Client: A phenylalanine on one of the target's loops stands out at this site. The target is a DUF4136 domain-containing protein from Opitutae, and I have a 63-residue minibinder for it.

Target sequence: MIRIWLVAIGASLSGCLSATEYNPFVDLDAYDIVVVEDFEGPGKVGYEFAARVTRALSTAGLFSSVVRTEPDGPALRVMGKVTDYDRGNPAMRRRYGHNTGNASFAAVVRLEDYHSGDFVGVVKLKETYQVVDRRDRLHQDVDDLAERAAQDLATQLLELE

Starting binder: ESSNDSDSTADATAAEMFREMLERRIRKAAESGGSEADREAIEAILRAFAEFLESINDDKKRR

Predicted starting complex, target first:
Amino acid sequence: MIRIWLVAIGASLSGCLSATEYNPFVDLDAYDIVVVEDFEGPGKVGYEFAARVTRALSTAGLFSSVVRTEPDGPALRVMGKVTDYDRGNPAMRRRYGHNTGNASFAAVVRLEDYHSGDFVGVVKLKETYQVVDRRDRLHQDVDDLAERAAQDLATQLLELE
Amino acid sequence: ESSNDSDSTADATAAEMFREMLERRIRKAAESGGSEADREAIEAILRAFAEFLESINDDKKRR
């Protein structure tokens, strides 16, 4: 009963772009370990995002350990795909102004029980610059967006606890 | 200029993940004889997938 409300709250909090869905019958407290696998993505982008996720989850302190290799015990598997990695176009931002050539980052995260493969969640992550601040118009960095996305994942998991 | 394509790619990726998880879990349930735990696990995926599809449809209405 209460777990259904957490799923609805998660969707509501994500607001403009999220179709984040969690399994209401899974308690994240059941997992002491998280295994972060490489994300699919162009070049090194998937690997680097997995590293950002690993650091974000480690810093959040929700799990006793966050690893990249086979766990010794019950574990949550984190994997997925970087679906947008766009550095934008500074010349277009300068020439045409707002919402032209903005940097953007997106990923879709799949959460599973590591050993059973059972569904835990699917999380859409999207970060863009909203040009309400002159700094964002001129100084955009897609890797800062990727860092924000990794932190957003960690925050969402903390709120489910 | 590809922000709409990015949204479509993310939605297609998520839908593929739901289909893959659902297919795998139904196969597992068939192999194990369809316990109550199997039914609950399948129902959780179906509910999440339905909610995902509703969120996509709501986004389309804003266009």

Consultant: That is F119, beside a set of strands carrying both hydrophobic and charged side chains. Your binder is modelled with two helices against this surface. All the structures and binding outcomes here are computed, not measured.

Client: Does A44V reduce the binder's affinity for the target?

Consultant: No, it is predicted to raise it. On the second helix, A44 only grazes target N23, F25 and F119, whereas valine packs against all three. Its two extra methyl groups probably fill spare room beside the aromatic rings. This mutant becomes the current lead.

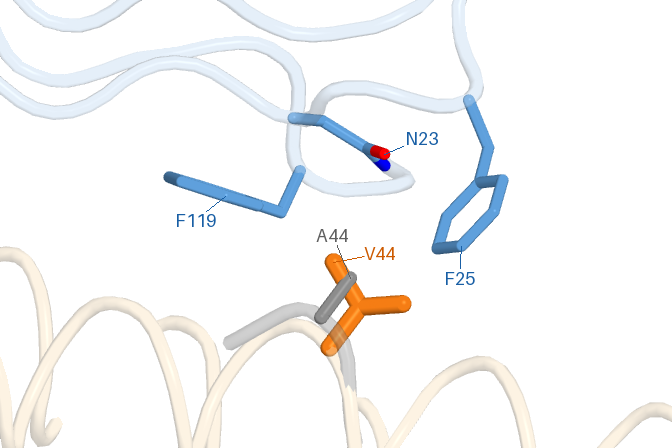
A44V beside target N23, F25 and F119, with the old side chain gray, the new one orange and target residues blue. These views use one predicted model apiece and draw its polar contacts as dashes; the text counts only contacts that most of the models share.

Client: What verdict would you give D7K/D11W/T13L?

Consultant: Very unfavourable; predicted binding drops sharply. In the first helix, D7 and D11 form salt bridges with target K126 and K124, while T13 rests on K81, T83 and V108. The mutant finds no reliable placement. Facing lysine with lysine and adding bulk could both hurt.

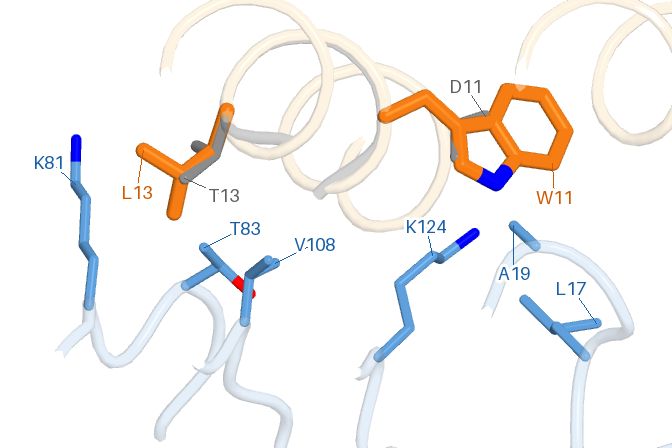
T13L and D11W overlaid on the lead's pose, near target K81, T83, V108 and K124.

Client: After A10L/R24L/D59L, does the binder bind more or less avidly?

Consultant: Less avidly, the model suggests. L10 packs on target A107, V108 and K124, improving on alanine's light touch, and L59 reaches C16 and L17. But L24 gives up arginine's salt bridge to target E112 and hydrogen bond to the G117 backbone. The binder also shifts, so that S6 stops packing on target D84. The extra packing apparently cannot compensate.

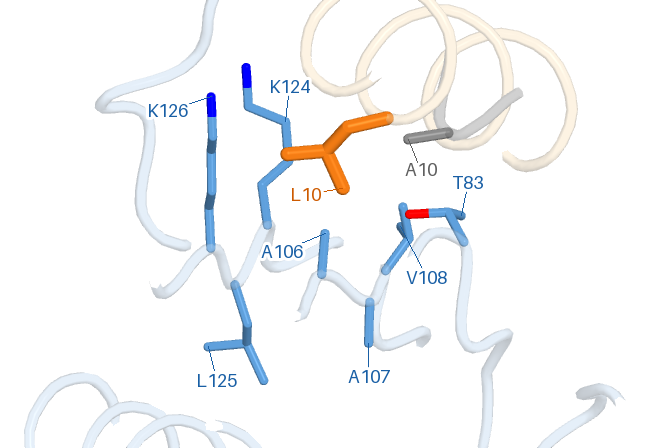
A10L among target A106, A107, V108 and K124.

Client: Does F18H/E20L/R25G reduce affinity?

Consultant: Yes, predicted affinity falls a long way, with no convincing bound arrangement. F18 normally packs on target E21, F119 and V122, while E20 and R25 pair with target R110 and D118. The mutant loses both charges and makes a hydrophobic contact more polar; glycine may also loosen the helix.

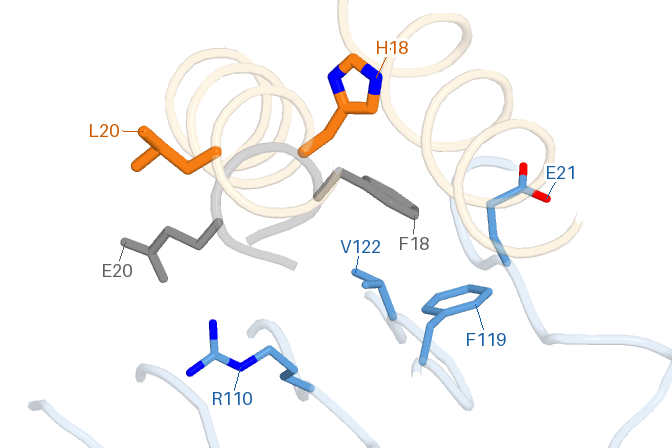
F18H and E20L overlaid on the lead's pose, near target E21, R110, F119 and V122.

Client: Your verdict on D11F/M17Y/F18M?

Consultant: Strongly unfavourable; computed binding goes down. M17 lies on target G80, V108 and R110, where a rigid tyrosine may fit poorly. The F18 ring and D11's bridge to target K124 disappear too. Without a trustworthy pose, I cannot apportion the loss.

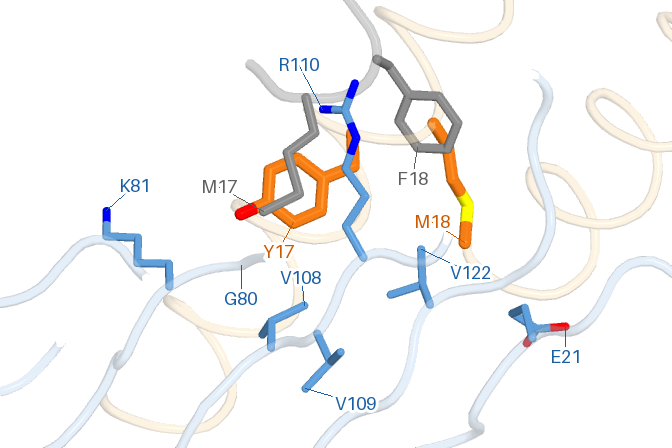
M17Y and F18M near target G80, V108, R110 and V122.

Client: More or less avidly after A14P?

Consultant: Far less avidly, by prediction. A14 only brushes target V108 and V122, yet this single mutation leaves no dependable pose. Proline cannot donate a backbone hydrogen bond, so it probably distorts the helix that carries most of the interface.

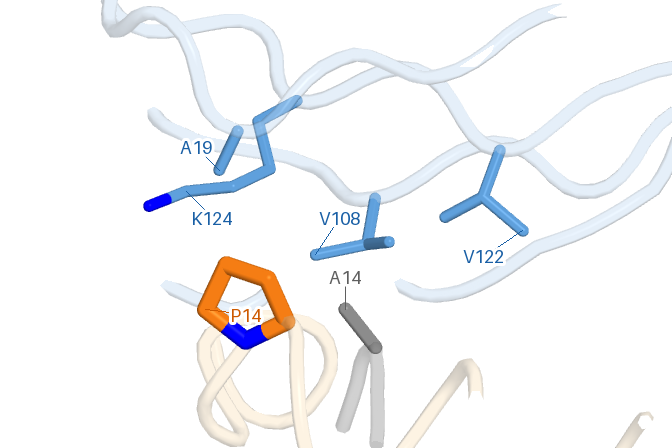
A14P overlaid on the lead's pose, near target V108 and V122.

Client: Does A10E/T13V/A41E/E51A lower affinity?

Consultant: Yes, it lowers the predicted affinity. E10 gains packing and a hydrogen bond to target T83, V13 keeps threonine's contacts, and A51 removes a negative charge near target E21. However, E41 puts a new one near target D118. That repulsion, or the cost of tucking E10 against target V108, may outweigh the gains.

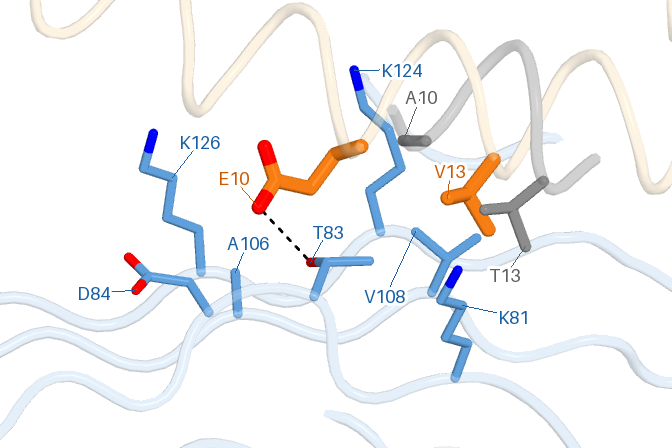
A10E and T13V beside target K81, T83, A106 and V108.

Client: What verdict does R25Q get?

Consultant: Unfavourable; modelled binding declines. Arginine forms a salt bridge with D118 on the target's loop, and the shorter, neutral glutamine hardly reaches it. With nothing else mutated, this suggests the charge pair matters.

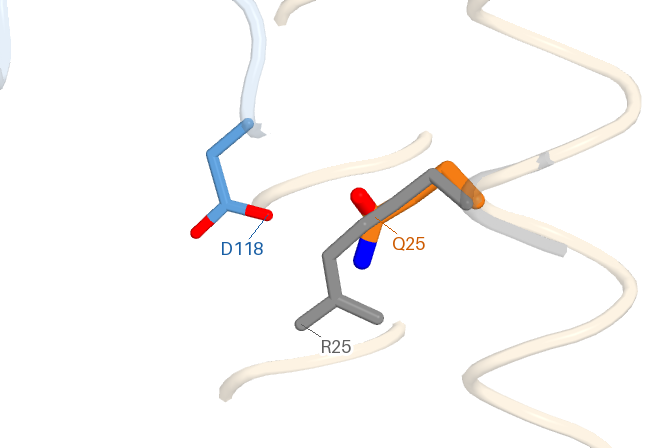
R25Q facing target D118.

Client: Is binding more or less avid after E20R/F52M/D59L?

Consultant: Much less avid, according to the model, which cannot place this mutant with confidence. E20R turns a partner for target R110 into a likely source of repulsion. F52M removes a ring that packs on target A19 and E21, while D59 has no lasting contact to lose.

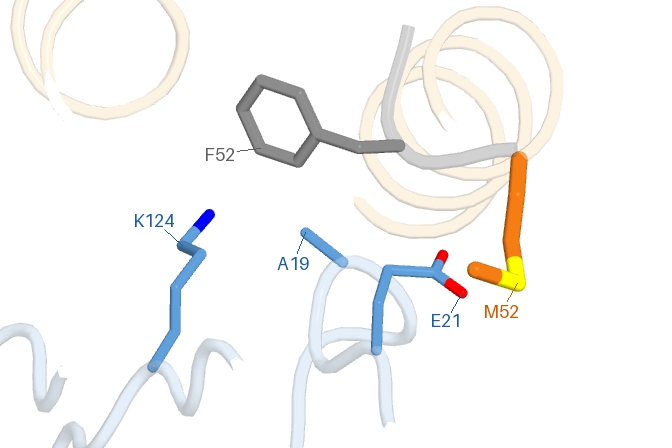
F52M overlaid on the lead's pose, near target A19, E21 and K124.

Client: Does F18Y/M21Q/R25K/S55A reduce affinity?

Consultant: Yes, the predicted reduction is large, and no credible pose remains. F18 and M21 both pack on target F119, so making both more polar may spoil that hydrophobic patch. Lysine keeps R25's charge but has less reach, and S55 only skims target A19.

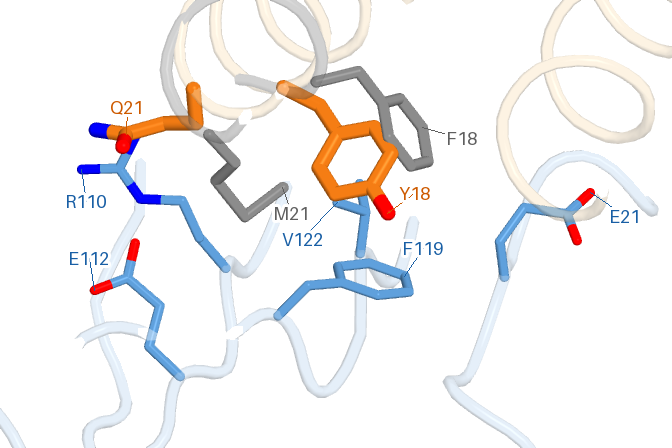
M21Q and F18Y overlaid on the lead's pose, near target R110, F119 and V122.

Client: How would you judge R25E?

Consultant: Highly unfavourable; predicted binding plunges. The bridging partner of target D118 becomes a like charge, and the pose turns uncertain. Reversing this charge costs more than neutralising it, as repulsion would explain.

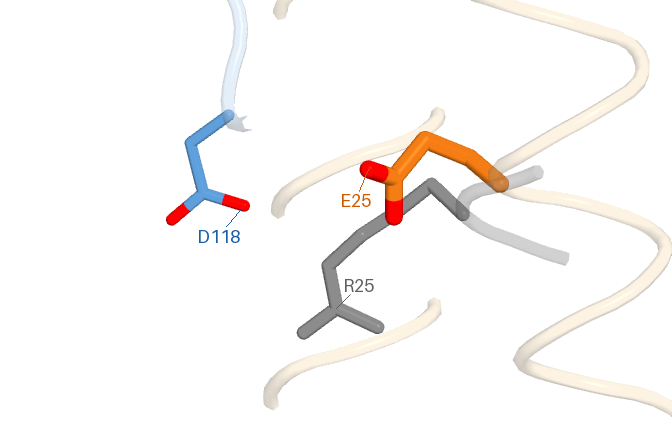
R25E near target D118.

Client: And after M17A/M21L/S55T, more or less avidly?

Consultant: Far less avidly in the model, with no settled placement. The methionines span target G80, V108, R110 and F119. Alanine probably leaves a gap, and branched leucine may not follow methionine's path. S55T alters only a marginal contact, but none is tested alone.

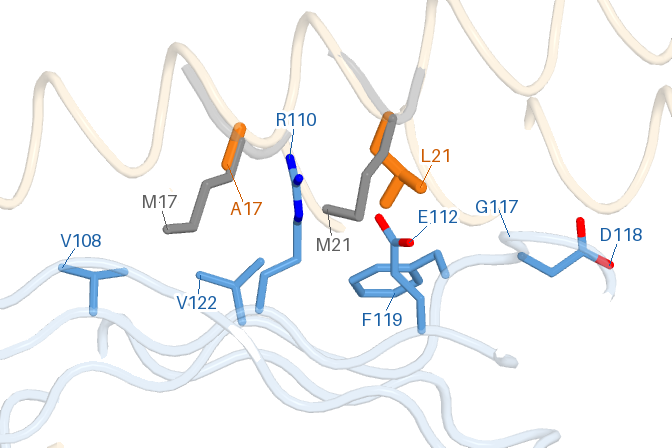
M17A and M21L overlaid on the lead's pose, near target V108, R110 and F119.

Client: Does D7S/A10Q/R24P/D59E weaken affinity?

Consultant: Yes, it is predicted to weaken it greatly. Q10 hydrogen-bonds to the backbone of target A107 and L125, and E59 bridges to K124. But S7 keeps only a hydrogen bond to target K126, and P24 loses arginine's contacts. R25 also trades its salt bridge for a hydrogen bond to the target's G117 backbone, and T9 leaves target T83. Proline disturbing the helix is a plausible cause.

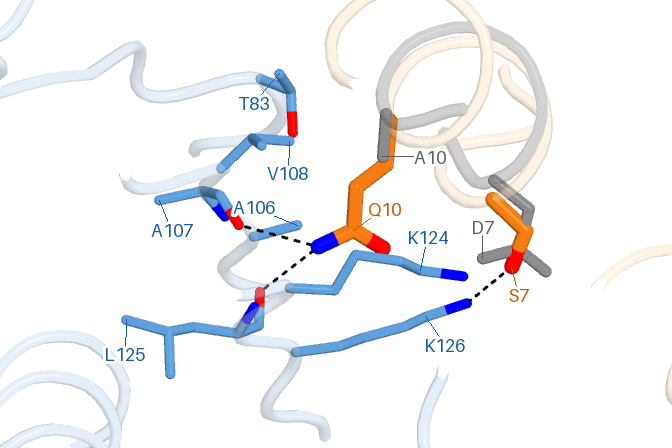
A10Q and D7S beside target A107, V108, L125 and K126.

Client: What is the verdict on D11L/E20D/E51S?

Consultant: Unfavourable; computed binding goes down. D20 still pairs with target R110, and S51 replaces repulsion from target E21 with a hydrogen bond. Leucine at 11, though, abandons target K124 and finds no other partner, which may be the cost.

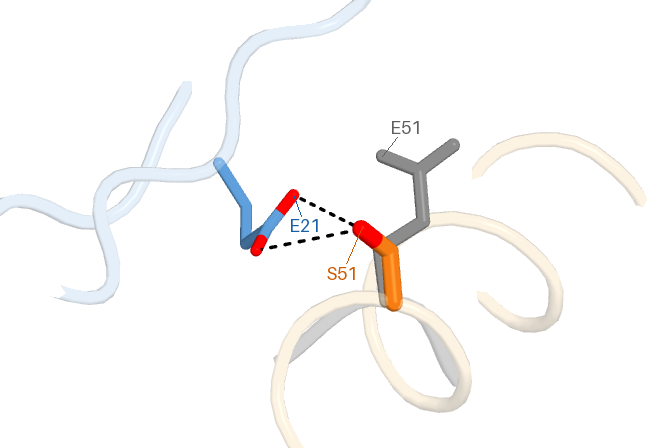
E51S beside target E21, with the old binder overlaid on the new pose.

Client: Does the binder hold more or less avidly after S6V/A10E/A14E?

Consultant: Much less avidly, the prediction says, and its position becomes unreliable. Valine cannot keep S6's hydrogen bond to target D84. Two small alanines facing target V108 also become large and charged, probably a poor match for that hydrophobic spot.

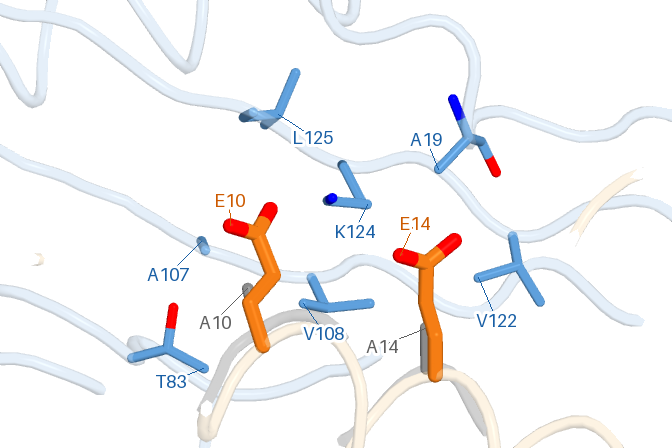
A14E and A10E overlaid on the lead's pose, near target V108, V122 and K124.

Client: Does S6I/A10M/D59E reduce affinity?

Consultant: No, predicted affinity rises. I6 gives up serine's hydrogen bond but packs on target D84 and K126. M10 stretches across target A106, V108, K124 and K126, where a flexible, nonpolar chain should suit the lysines' hydrocarbon stems. E59 makes no persistent contact. The added packing is the likely benefit, and all three mutations join A44V in the current lead.

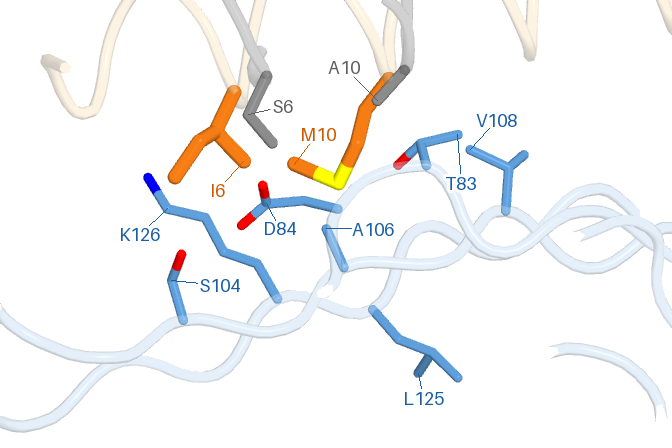
A10M and S6I beside target D84, A106, V108 and K126.

Client: Your verdict on D7S/R24Q/I56W?

Consultant: Unfavourable; expected binding falls. S7 reduces the salt bridge with target K126 to a hydrogen bond. Q24 hydrogen-bonds to target R110, relieving a like-charge encounter, but loses E112 and G117. W56 drops isoleucine's faint contact with target K124. Losing two salt bridges is the likeliest explanation.

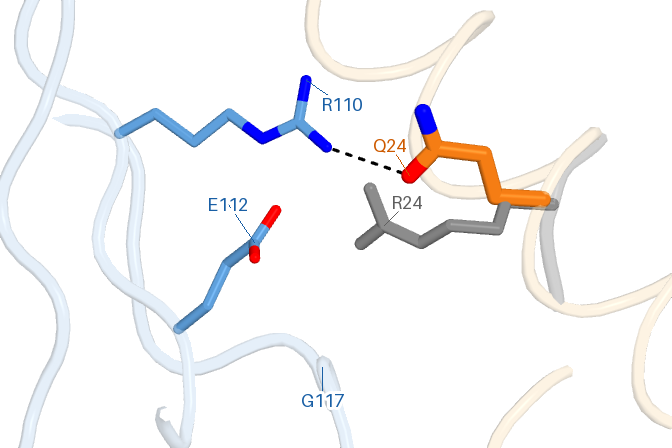
R24Q near target R110, E112 and G117.

Client: After E1P/D11N/D58E/K60I, is binding more or less avid?

Consultant: More avid, the model indicates. P1 packs on target D86 from the terminal loop, where it interrupts no helix and E1 had no regular partner. N11 holds target K124 by a hydrogen bond instead of a salt bridge. K28 exchanges a hydrogen bond to the target's S116 backbone for a bridge to D118. Positions 58 and 60 stay clear of the target. No mutation can claim the gain alone, and all four enter the current lead.

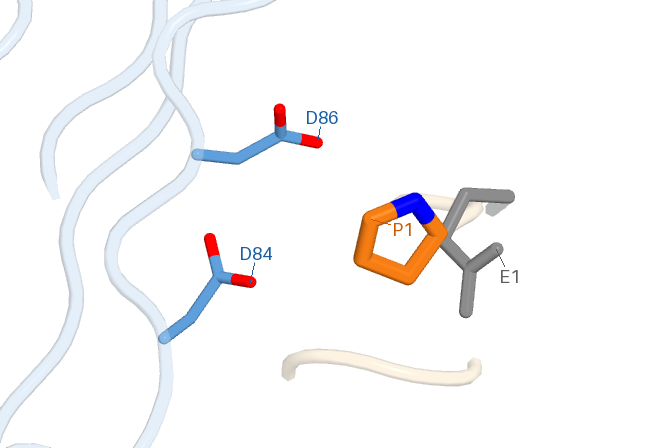
E1P beside target D84 and D86.

Client: Which design is best overall?

Consultant: That one, E1P/S6I/A10M/D11N/A44V/D58E/D59E/K60I. Its predicted binding is far better than at the start, with a confidently modelled interface in which E59 now pairs with target K124.

Final binder: PSSNDIDSTMNATAAEMFREMLERRIRKAAESGGSEADREAIEVILRAFAEFLESINEEIKRR

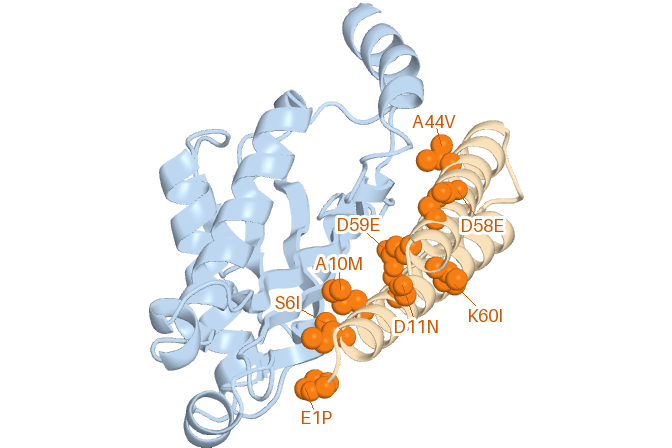
The final complex, with the target pale blue, the binder pale orange and side chains that differ from the start as orange spheres.

Client: So what does this target want from a binder?

Consultant: The predictions favour a hydrophobic centre edged with complementary charges. Binder F18, M21, V44, I45 and A48 surround target F119, while M10, T13 and M17 cover V108, and I6 extends the packing to D84 and K126. Around them, binder D7 pairs with target K126, E20 with R110, R24 with E112, and R25 and K28 with D118. Position 11 seems to want a polar partner for target K124, not necessarily a charged one.

The firmest evidence comes from single mutations, which favour valine over alanine at 44, arginine at 25 and no proline at 14. The combined mutants further argue against making the hydrophobic centre polar, placing acids near target D118, or sacrificing R24's contacts.